# Side-chain swaps in a nanobody against a bacteriocin immunity protein

The target is a bacterial bacteriocin immunity protein: MNNNKKNQYLEMFLDIADELLQEQKIKSRRDFSSRYLNKCSNYIGSLVYQDKKPSIASGWTLFVNLNRQKQLPQWQKKLSDTLYNMALKD

The starting binder is a nanobody, numbered sequentially along its chain: QVQLVESGGGLVRTGGSLRLSCAASGSLFGSSRYKWYRQAPGLQREWIATISPSGSTYYASSVEGRFTGSRENEETVYLYLNNLEPEDTAVYYCEVFLIDSLQTYWGQGTQVTVSS

This is the structural model for those sequences.
Amino acid sequence: MNNNKKNQYLEMFLDIADELLQEQKIKSRRDFSSRYLNKCSNYIGSLVYQDKKPSIASGWTLFVNLNRQKQLPQWQKKLSDTLYNMALKD
Amino acid sequence: QVQLVESGGGLVRTGGSLRLSCAASGSLFGSSRYKWYRQAPGLQREWIATISPSGSTYYASSVEGRFTGSRENEETVYLYLNNLEPEDTAVYYCEVFLIDSLQTYWGQGTQVTVSS
Repeated sequence: MNNNKKNQYLEMFLDIADELLQEQKIKSRRDFSSRYLNKCSNYIGSLVYQDKKPSIASGWTLFVNLNRQKQLPQWQKKLSDTLYNMALKD
Repeated sequence: QVQLVESGGGLVRTGGSLRLSCAASGSLFGSSRYKWYRQAPGLQREWIATISPSGSTYYASSVEGRFTGSRENEETVYLYLNNLEPEDTAVYYCEVFLIDSLQTYWGQGTQVTVSS
């Protein structure tokens, strides 16, 4: 049982990366960071290591890249809902 | 080298419920990601649910609200089928994707038949 579930936003990024890995659209988390987040290749790995949240900007970048390539439509909806709710909370 | 076995299928009446199980035949190393699919006669296989390594679940719109997936551990997941209708009749398959090895395994399927 996981009682240390405090970074659901990071987990969503990892879930999306895992889908892209399974569909062979990326070859690694480093590839995910550069091609889908427009960040340095160690970005997502660094966030995992430090247990930090991705930036809001990287979330919208991810949405745009998925949308442009018409990939993972249900994930696009879940991601945009999450980003919208985060904006509403200030 | 990894064998998945689905179980829990059977014959139920409209409005009934079933619990499907998907179990791996040994320890899986690393994180596992499970998906449930179904295939009705004459139709293409349809994705219906995903269970992430963290236990988060995602559903196709055709089953959302009626079906619930859950994870017991890395080797066992469930799919609870509620409010079943005849159009839910299909062979239900589970698939595991092992993230660290990029390997995918499928089960043999379990038949679900919903009578009126």

Every structure and binding outcome here comes from computation rather than experiment.

## 1. p.Tyr34Phe/p.Ser56Asn/p.Leu102Arg

In the starting nanobody, Tyr34 (CDR1) has no lasting target contact, Ser56 (CDR2) grazes target Asp15, and Leu102 (CDR3) rests against target Leu21. The candidate is expected to be a stronger binder and becomes the incumbent, the design on which further swaps are made.

Asn56 hydrogen-bonds to target Glu11 and Asp15. Arg102 keeps the Leu21 contact and adds a hydrogen bond to the backbone of target Lys27, while Phe34 stays out of the interface. The new polar contacts plausibly help, but the three swaps cannot be credited separately.

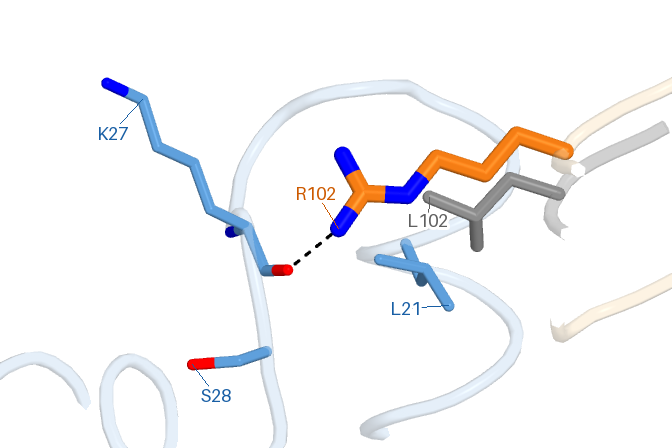
The p.Leu102Arg swap near target Leu21, Lys27 and Ser28, with the old side chain gray, the new one orange and target residues blue. These views use one predicted model apiece and draw its polar contacts as dashes; some don't hold up in repeat predictions, and the text doesn't count them.

## 2. p.Tyr58Val

Binder Tyr58, in CDR2, hydrogen-bonds to target Asp15 and lies against Asp15, Trp75 and Lys78. Valine is predicted to be tolerated, with no real gain, so the incumbent stays.

Val58 packs against target Gln74, Trp75 and Lys78. Binder Ser52 and Ser54 now hydrogen-bond to Asp15, perhaps compensating for the missing hydroxyl, although Asn56 loses its bond to target Glu11.

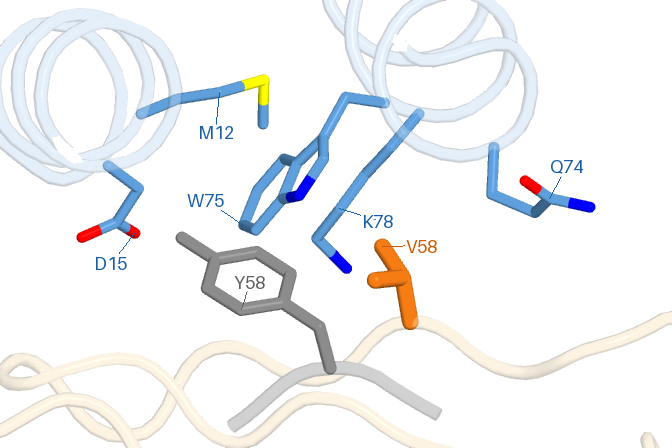
The p.Tyr58Val swap with target Met12, Asp15, Gln74, Trp75 and Lys78.

## 3. p.Ser54Leu/p.Tyr59His/p.Glu95Tyr

In the binder's CDR2, Ser54 brushes target Glu11, and Tyr59 lightly touches Gln74 and Lys78. Glu95, in CDR3, hydrogen-bonds to target Gln22. Together the swaps are predicted to be severely damaging.

No reliable binding arrangement emerges. A bulky ring may disrupt the link to Gln22, but either of the other swaps could be responsible.

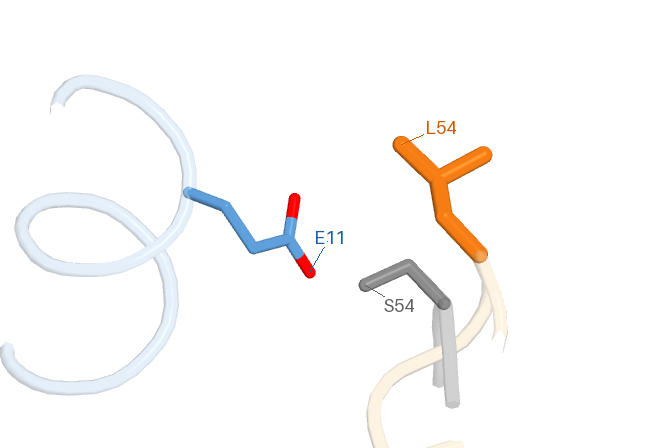
The p.Ser54Leu swap beside target Glu11.

## 4. p.Asn56His/p.Phe97Leu/p.Ile99Val

Binder Asn56 bonds to target Glu11 and Asp15. In CDR3, Phe97 covers target Leu21 and Gln22, and Ile99 leans on Asp18. This combination is expected to reduce affinity sharply.

The nanobody's placement becomes uncertain. Each swap looks conservative, yet shrinking two hydrophobic side chains while reshaping a hydrogen-bond donor may remove too much support at once.

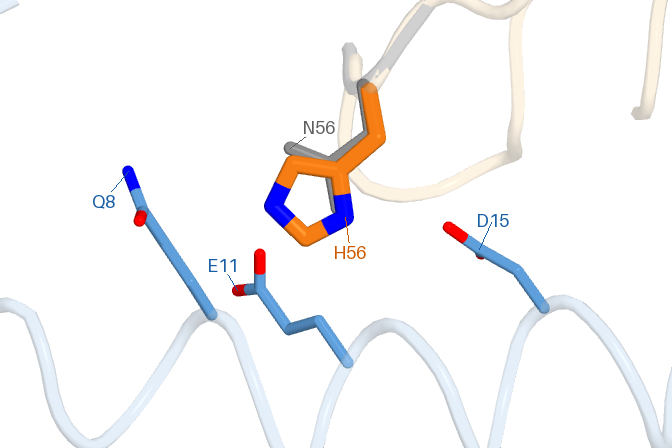
The p.Asn56His swap, overlaid on the incumbent's pose, with target Gln8, Glu11 and Asp15.

## 5. p.Arg102Gln

Binder Arg102 lies along target Leu21 and reaches the Lys27 backbone. With glutamine, the nanobody is expected to be a weaker binder.

Gln102 only skims those residues, suggesting that it lacks the necessary reach. Binder Arg33 also shifts, gaining salt bridges to target Asp15 and Asp18 but losing its hydrogen bond to Gln22.

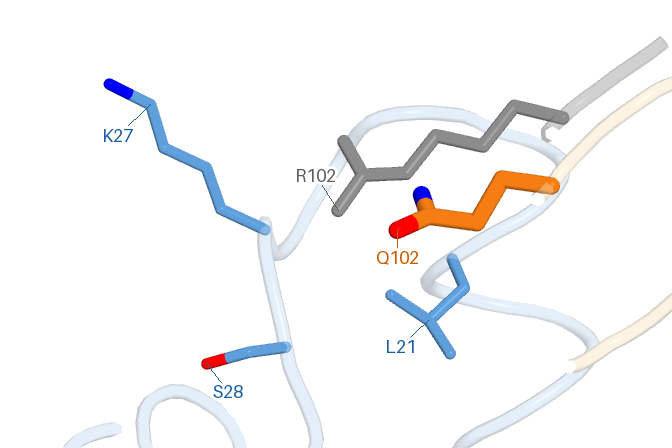
The p.Arg102Gln swap with target Leu21, Lys27 and Ser28.

## 6. p.Tyr58Phe

This swap removes only the hydroxyl from binder Tyr58, which bonds to target Asp15 and also meets Trp75 and Lys78. It is predicted to impair binding.

Phe58 retains Trp75 and Lys78 but loses Asp15. The hydroxyl cannot be indispensable, since valine is tolerated. One reading is that valine lets nearby serines satisfy Asp15, whereas the retained ring brings no such compensation.

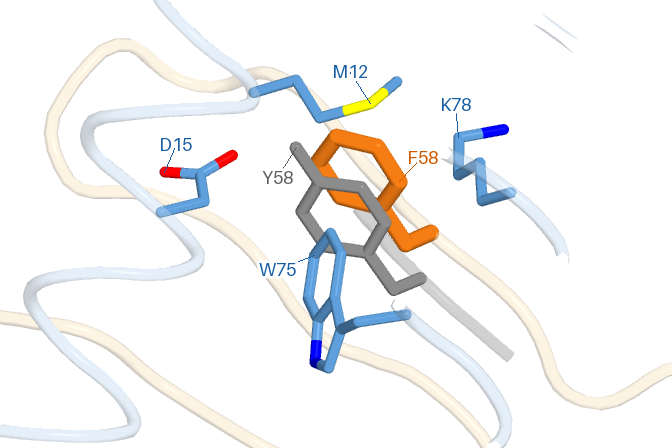
The p.Tyr58Phe swap with target Met12, Asp15, Trp75 and Lys78.

## 7. p.Phe97Arg

The ring of binder Phe97 sits against target Leu21 and Gln22. Arginine here is predicted to destabilize the complex severely.

The model finds no dependable pose. Although acidic target residues lie nearby, this spot probably needs a broad nonpolar face against Leu21, which a flexible, charged side chain supplies poorly.

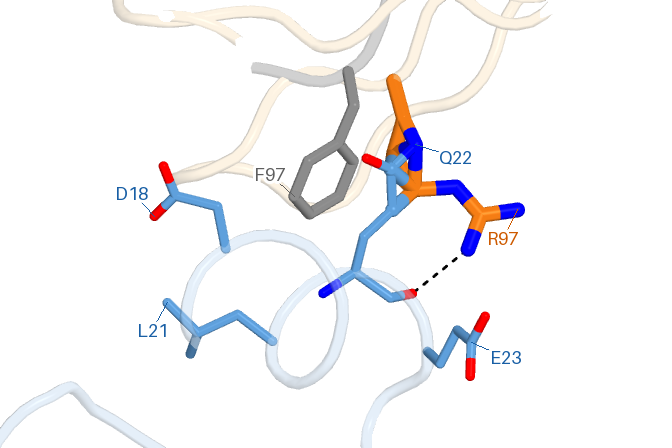
The p.Phe97Arg swap with target Asp18, Leu21, Gln22 and Glu23.

## 8. p.Arg33Lys/p.Ser54Gly/p.Phe97Thr

Binder Arg33, in CDR1, forms a salt bridge with target Glu19, hydrogen-bonds to Gln22 and lies against Asp18 and Glu19. Ser54 grazes target Glu11, and Phe97 covers Leu21 and Gln22. The candidate is expected to be a far weaker binder.

Its position on the target is unresolved. Lysine keeps the charge but has fewer hydrogen-bonding options than arginine, and threonine offers much less surface than phenylalanine. Their effects cannot be separated from each other or from the glycine's.

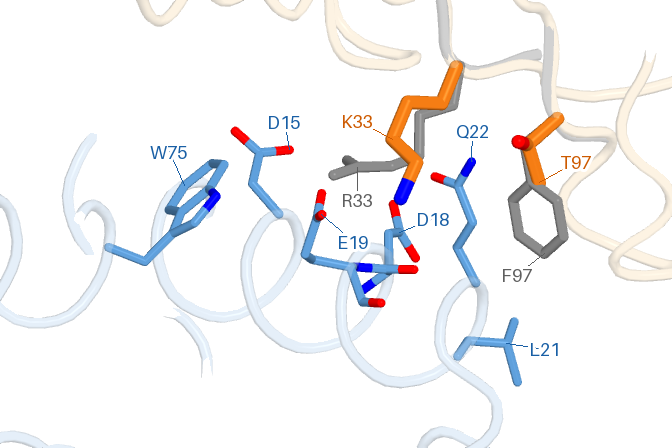
The p.Arg33Lys and p.Phe97Thr swaps, overlaid on the incumbent's pose, with target Asp15, Asp18, Glu19, Leu21, Gln22 and Trp75.

## 9. p.Glu95Thr

Binder Glu95 hydrogen-bonds to target Gln22. Replacing it with threonine is expected to reduce affinity.

Thr95 makes no persistent target contact. It is polar but probably too short to reach the glutamine's amide.

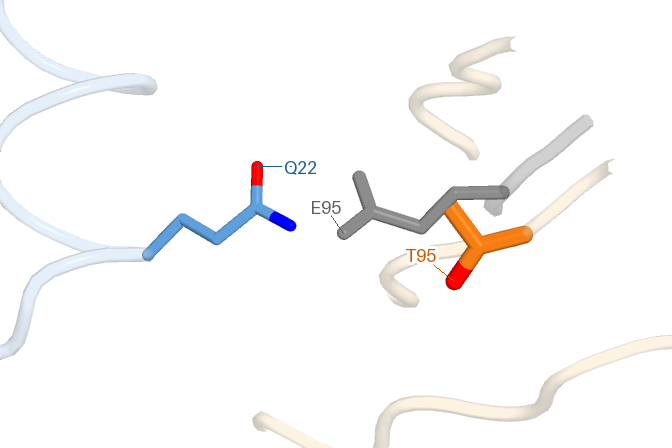
The p.Glu95Thr swap beside target Gln22.

## 10. p.Ser52Glu

Binder Ser52, in CDR2, makes only glancing contact with target Asp15. Glutamate is predicted to be highly damaging.

No convincing complex forms in the model. The swap puts a larger, negative side chain near target Asp15, Asp18 and Glu19, so repulsion and crowding are both plausible causes.

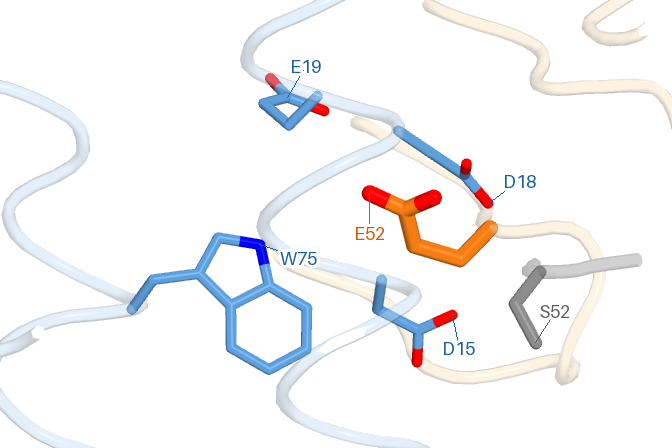
The p.Ser52Glu swap with target Asp15, Asp18, Glu19 and Trp75.

## 11. p.Arg33Leu/p.Phe97Asn/p.Arg102Tyr

Binder Arg33 engages target Asp18, Glu19 and Gln22, Phe97 meets Leu21 and Gln22, and Arg102 contacts Leu21 and the Lys27 backbone. Changing all three is predicted to impair binding drastically.

The pose can no longer be assigned with confidence. Two positive charges and the ring at 97 disappear together, so the loss may have several sources.

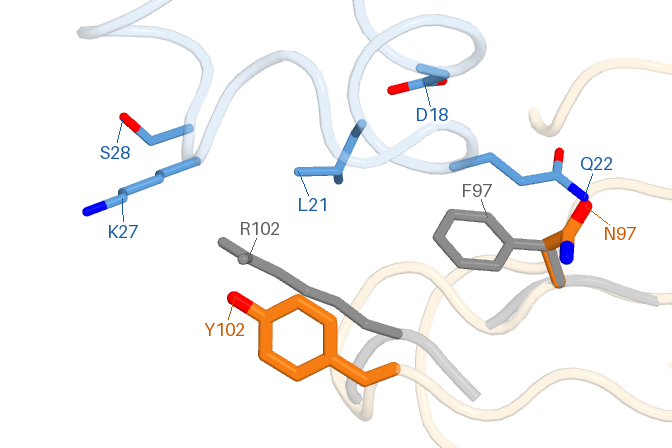
The p.Arg102Tyr and p.Phe97Asn swaps, overlaid on the incumbent's pose, with target Asp18, Leu21, Gln22, Lys27 and Ser28.

## 12. p.Ser52Asp

Binder Ser52, at the edge of target Asp15, now becomes aspartate. A much weaker binder is expected.

As with glutamate, no trustworthy pose results. Shortening the acid does not help, which points toward repulsion from the target's carboxylates, although aspartate is still larger than serine.

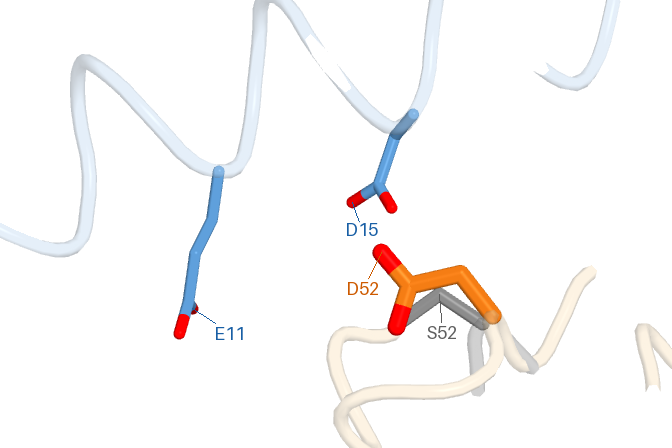
The p.Ser52Asp swap, overlaid on the incumbent's pose, with target Glu11 and Asp15.

## 13. p.Ser52Tyr/p.Asn56Phe/p.Arg102Leu

Binder Ser52 brushes target Asp15, Asn56 bonds to Glu11 and Asp15, and Arg102 contacts Leu21 and the Lys27 backbone. These swaps are predicted to destabilize the complex greatly.

The docking geometry is left uncertain. Leu102 is simply the starting residue, so suspicion falls more on the two rings, which may crowd the acidic patch while removing the asparagine's hydrogen bonds. No swap is isolated, however.

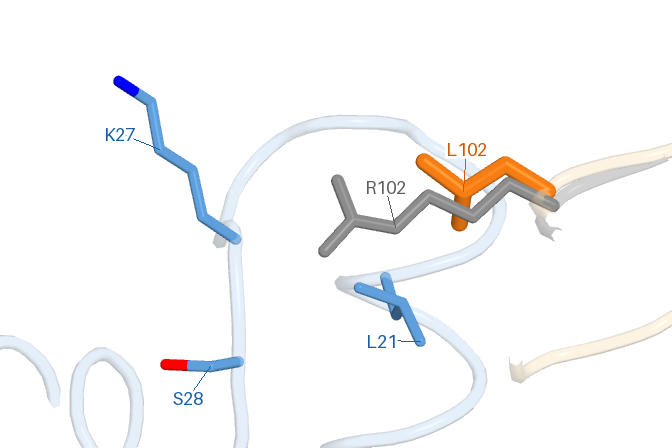
The p.Arg102Leu swap, overlaid on the incumbent's pose, with target Leu21, Lys27 and Ser28.

## 14. p.Lys35Arg

Binder Lys35, in CDR1, forms a salt bridge with target Glu19. Arginine in its place is predicted to be damaging.

Arg35 keeps the bridge and adds a hydrogen bond to target Gln22, as does binder Thr104, while Arg33 loses its packing against Asp18. The contacts do not readily explain the outcome, though the bulkier group may disturb its neighbors.

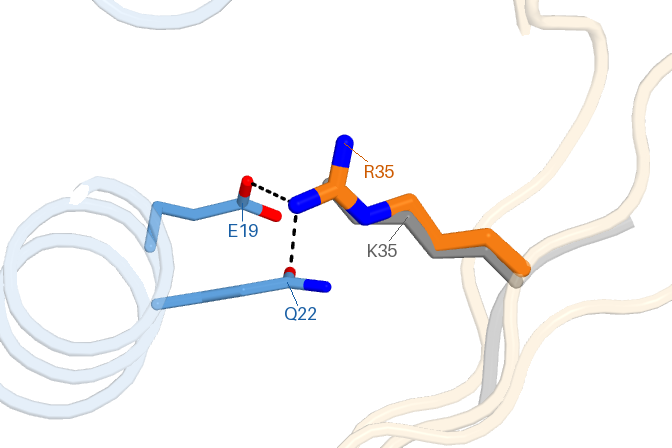
The p.Lys35Arg swap with target Glu19 and Gln22.

## 15. p.Thr50Leu

Binder Thr50, in CDR2, has no stable contact with the target. Leucine is expected to enhance affinity greatly, and this candidate becomes the incumbent.

Leu50 lightly touches target Glu19 and Trp75. Binder Thr104 gains a hydrogen bond to Gln22, while Arg33 stops packing against Asp18 and Glu19. These modest changes hardly account for so large a predicted gain. Leucine may fill a gap beside Trp75 or steady the surrounding binder side chains.

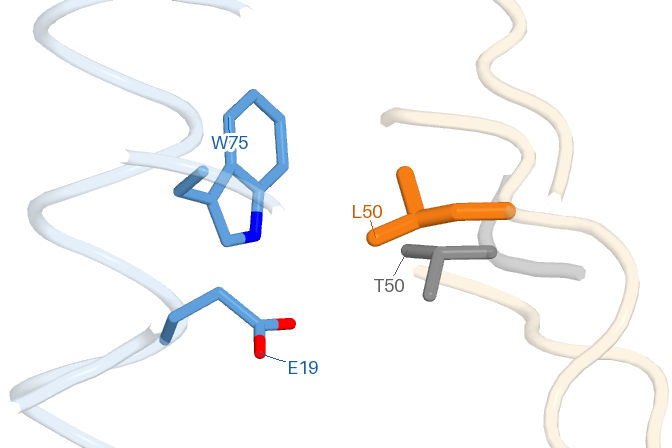
The p.Thr50Leu swap with target Glu19 and Trp75.

## 16. p.Arg102Gly

In the new incumbent, binder Arg102 still lies against target Leu21 and bonds to the Lys27 backbone. Removing its side chain is predicted to impair binding.

Gly102 has no lasting hold on the target. Together with the glutamine result, this suggests that the position benefits from a long hydrogen-bond donor. Glycine may also loosen CDR3.

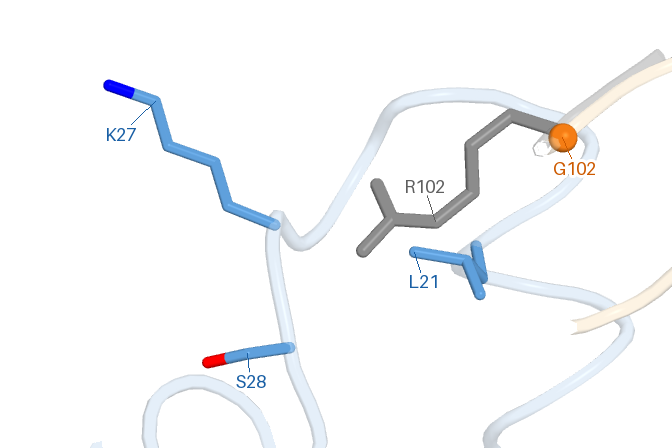
The p.Arg102Gly swap with target Leu21, Lys27 and Ser28.

## 17. p.Arg33Leu

Binder Arg33 pairs with target Glu19 and hydrogen-bonds to Gln22. The leucine candidate is expected to be a weaker binder.

Leu33 just grazes target Asp18 and Glu19. Binder Lys35 picks up a bond to Gln22 and Leu50 settles against Glu19, but these apparently cannot replace the salt bridge. The decline is milder than in candidate 11, hinting that the other swaps contribute there, although the incumbent now differs.

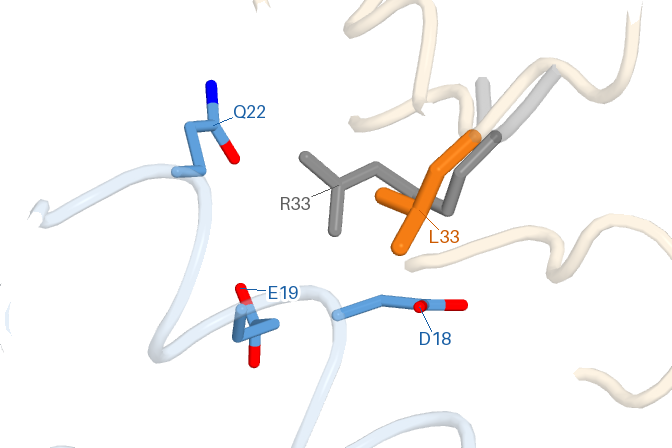
The p.Arg33Leu swap with target Asp18, Glu19 and Gln22.

## 18. p.Ser54Arg

Binder Ser54 makes only slight contact with target Glu11. Arginine is predicted to improve binding, and the candidate takes over as incumbent.

Arg54 packs against target Glu11 and Leu14 and forms salt bridges with Asp15 and Asp18. Binder Ser52 gains a hydrogen bond to Asp15. Reaching these acids with a positive charge seems to outweigh both the nearness of target Arg29 and the loss of binder Arg102's packing against Leu21.

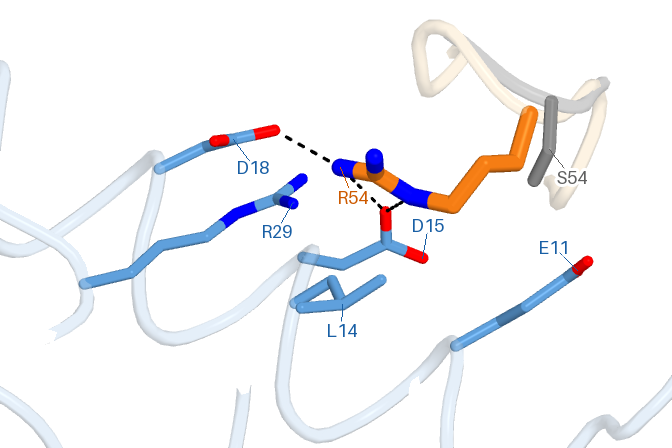
The p.Ser54Arg swap with target Glu11, Leu14, Asp15, Asp18 and Arg29.

## 19. p.Leu50Arg

Binder Leu50 sits in light contact with target Glu19 and Trp75. The swap is expected to reduce affinity steeply, so the incumbent stays.

Arg50 forms salt bridges with target Asp15 and Glu19, bonds to the Asp15 backbone and packs against both acids and Trp75. However, binder Asn56 loses its bond to Asp15, and the Tyr59 backbone loses its bond to target Lys78. The contacts only partly explain so large a drop. Burying another charge near binder Arg33 and Lys35 may cost more than the bridges repay.

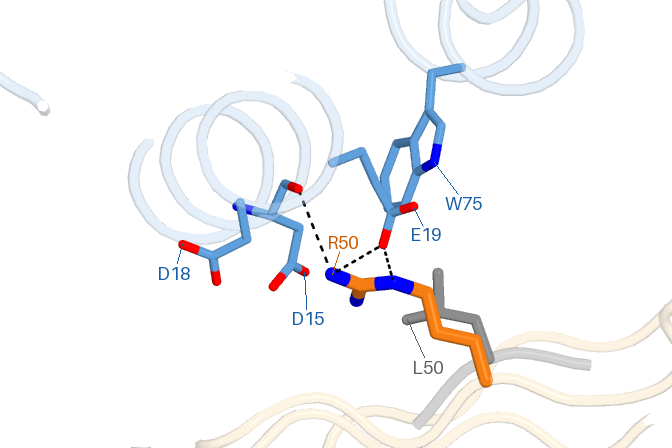
The p.Leu50Arg swap with target Asp15, Asp18, Glu19 and Trp75.

## What the predictions favor

The best design overall is candidate 18, carrying p.Tyr34Phe/p.Thr50Leu/p.Ser54Arg/p.Ser56Asn/p.Leu102Arg. Its interface is modelled with confidence, and it is expected to be a far stronger binder than the starting nanobody.

Its sequence is: QVQLVESGGGLVRTGGSLRLSCAASGSLFGSSRFKWYRQAPGLQREWIALISPRGNTYYASSVEGRFTGSRENEETVYLYLNNLEPEDTAVYYCEVFLIDSRQTYWGQGTQVTVSS

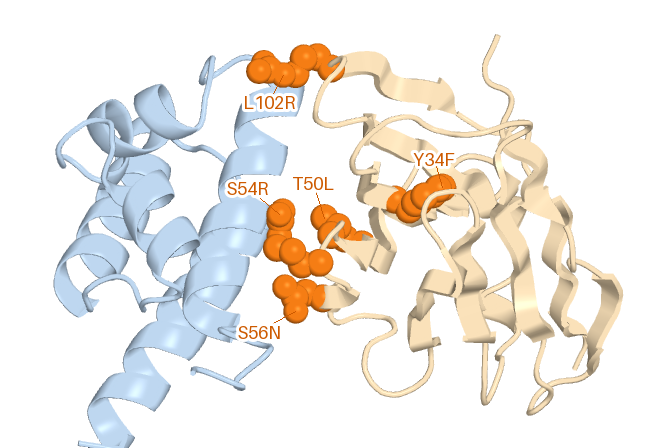
The final complex, with the target pale blue, the binder pale orange and side chains that differ from the start as orange spheres.

The target presents an acidic helical face of Glu11, Asp15, Asp18 and Glu19. Here the predictions favor binder Arg54 against Asp15 and Asp18, and Arg33 and Lys35 against Glu19. Neutral hydrogen-bond donors complete the patch: binder Ser52 and Tyr58 bond to Asp15, and Asn56 reaches Lys6, Glu11 and Asp15.

Further along, target Gln22 takes polar partners in binder Arg33, Glu95 and Thr104. Nonpolar contact comes from binder Phe97 on target Leu21 and Gln22, and Ile99 on Asp18. Every candidate replacing Phe97 fares much worse in prediction, though only arginine is tested alone. Position 102 favors arginine, which reaches the target's Lys27 backbone.

Beside target Trp75, the predictions favor leucine at binder position 50 and tyrosine or valine at 58. Binder Trp47 rests on target Gln74, and the Tyr59 backbone bonds to Lys78.

The predictions argue against acids at binder position 52, shorter side chains at 95 and 102, leucine at 33, phenylalanine at 58, and arginine at 35, 50 or 97. Even against this acidic surface, added positive charge is predicted to help only at positions that can accommodate it.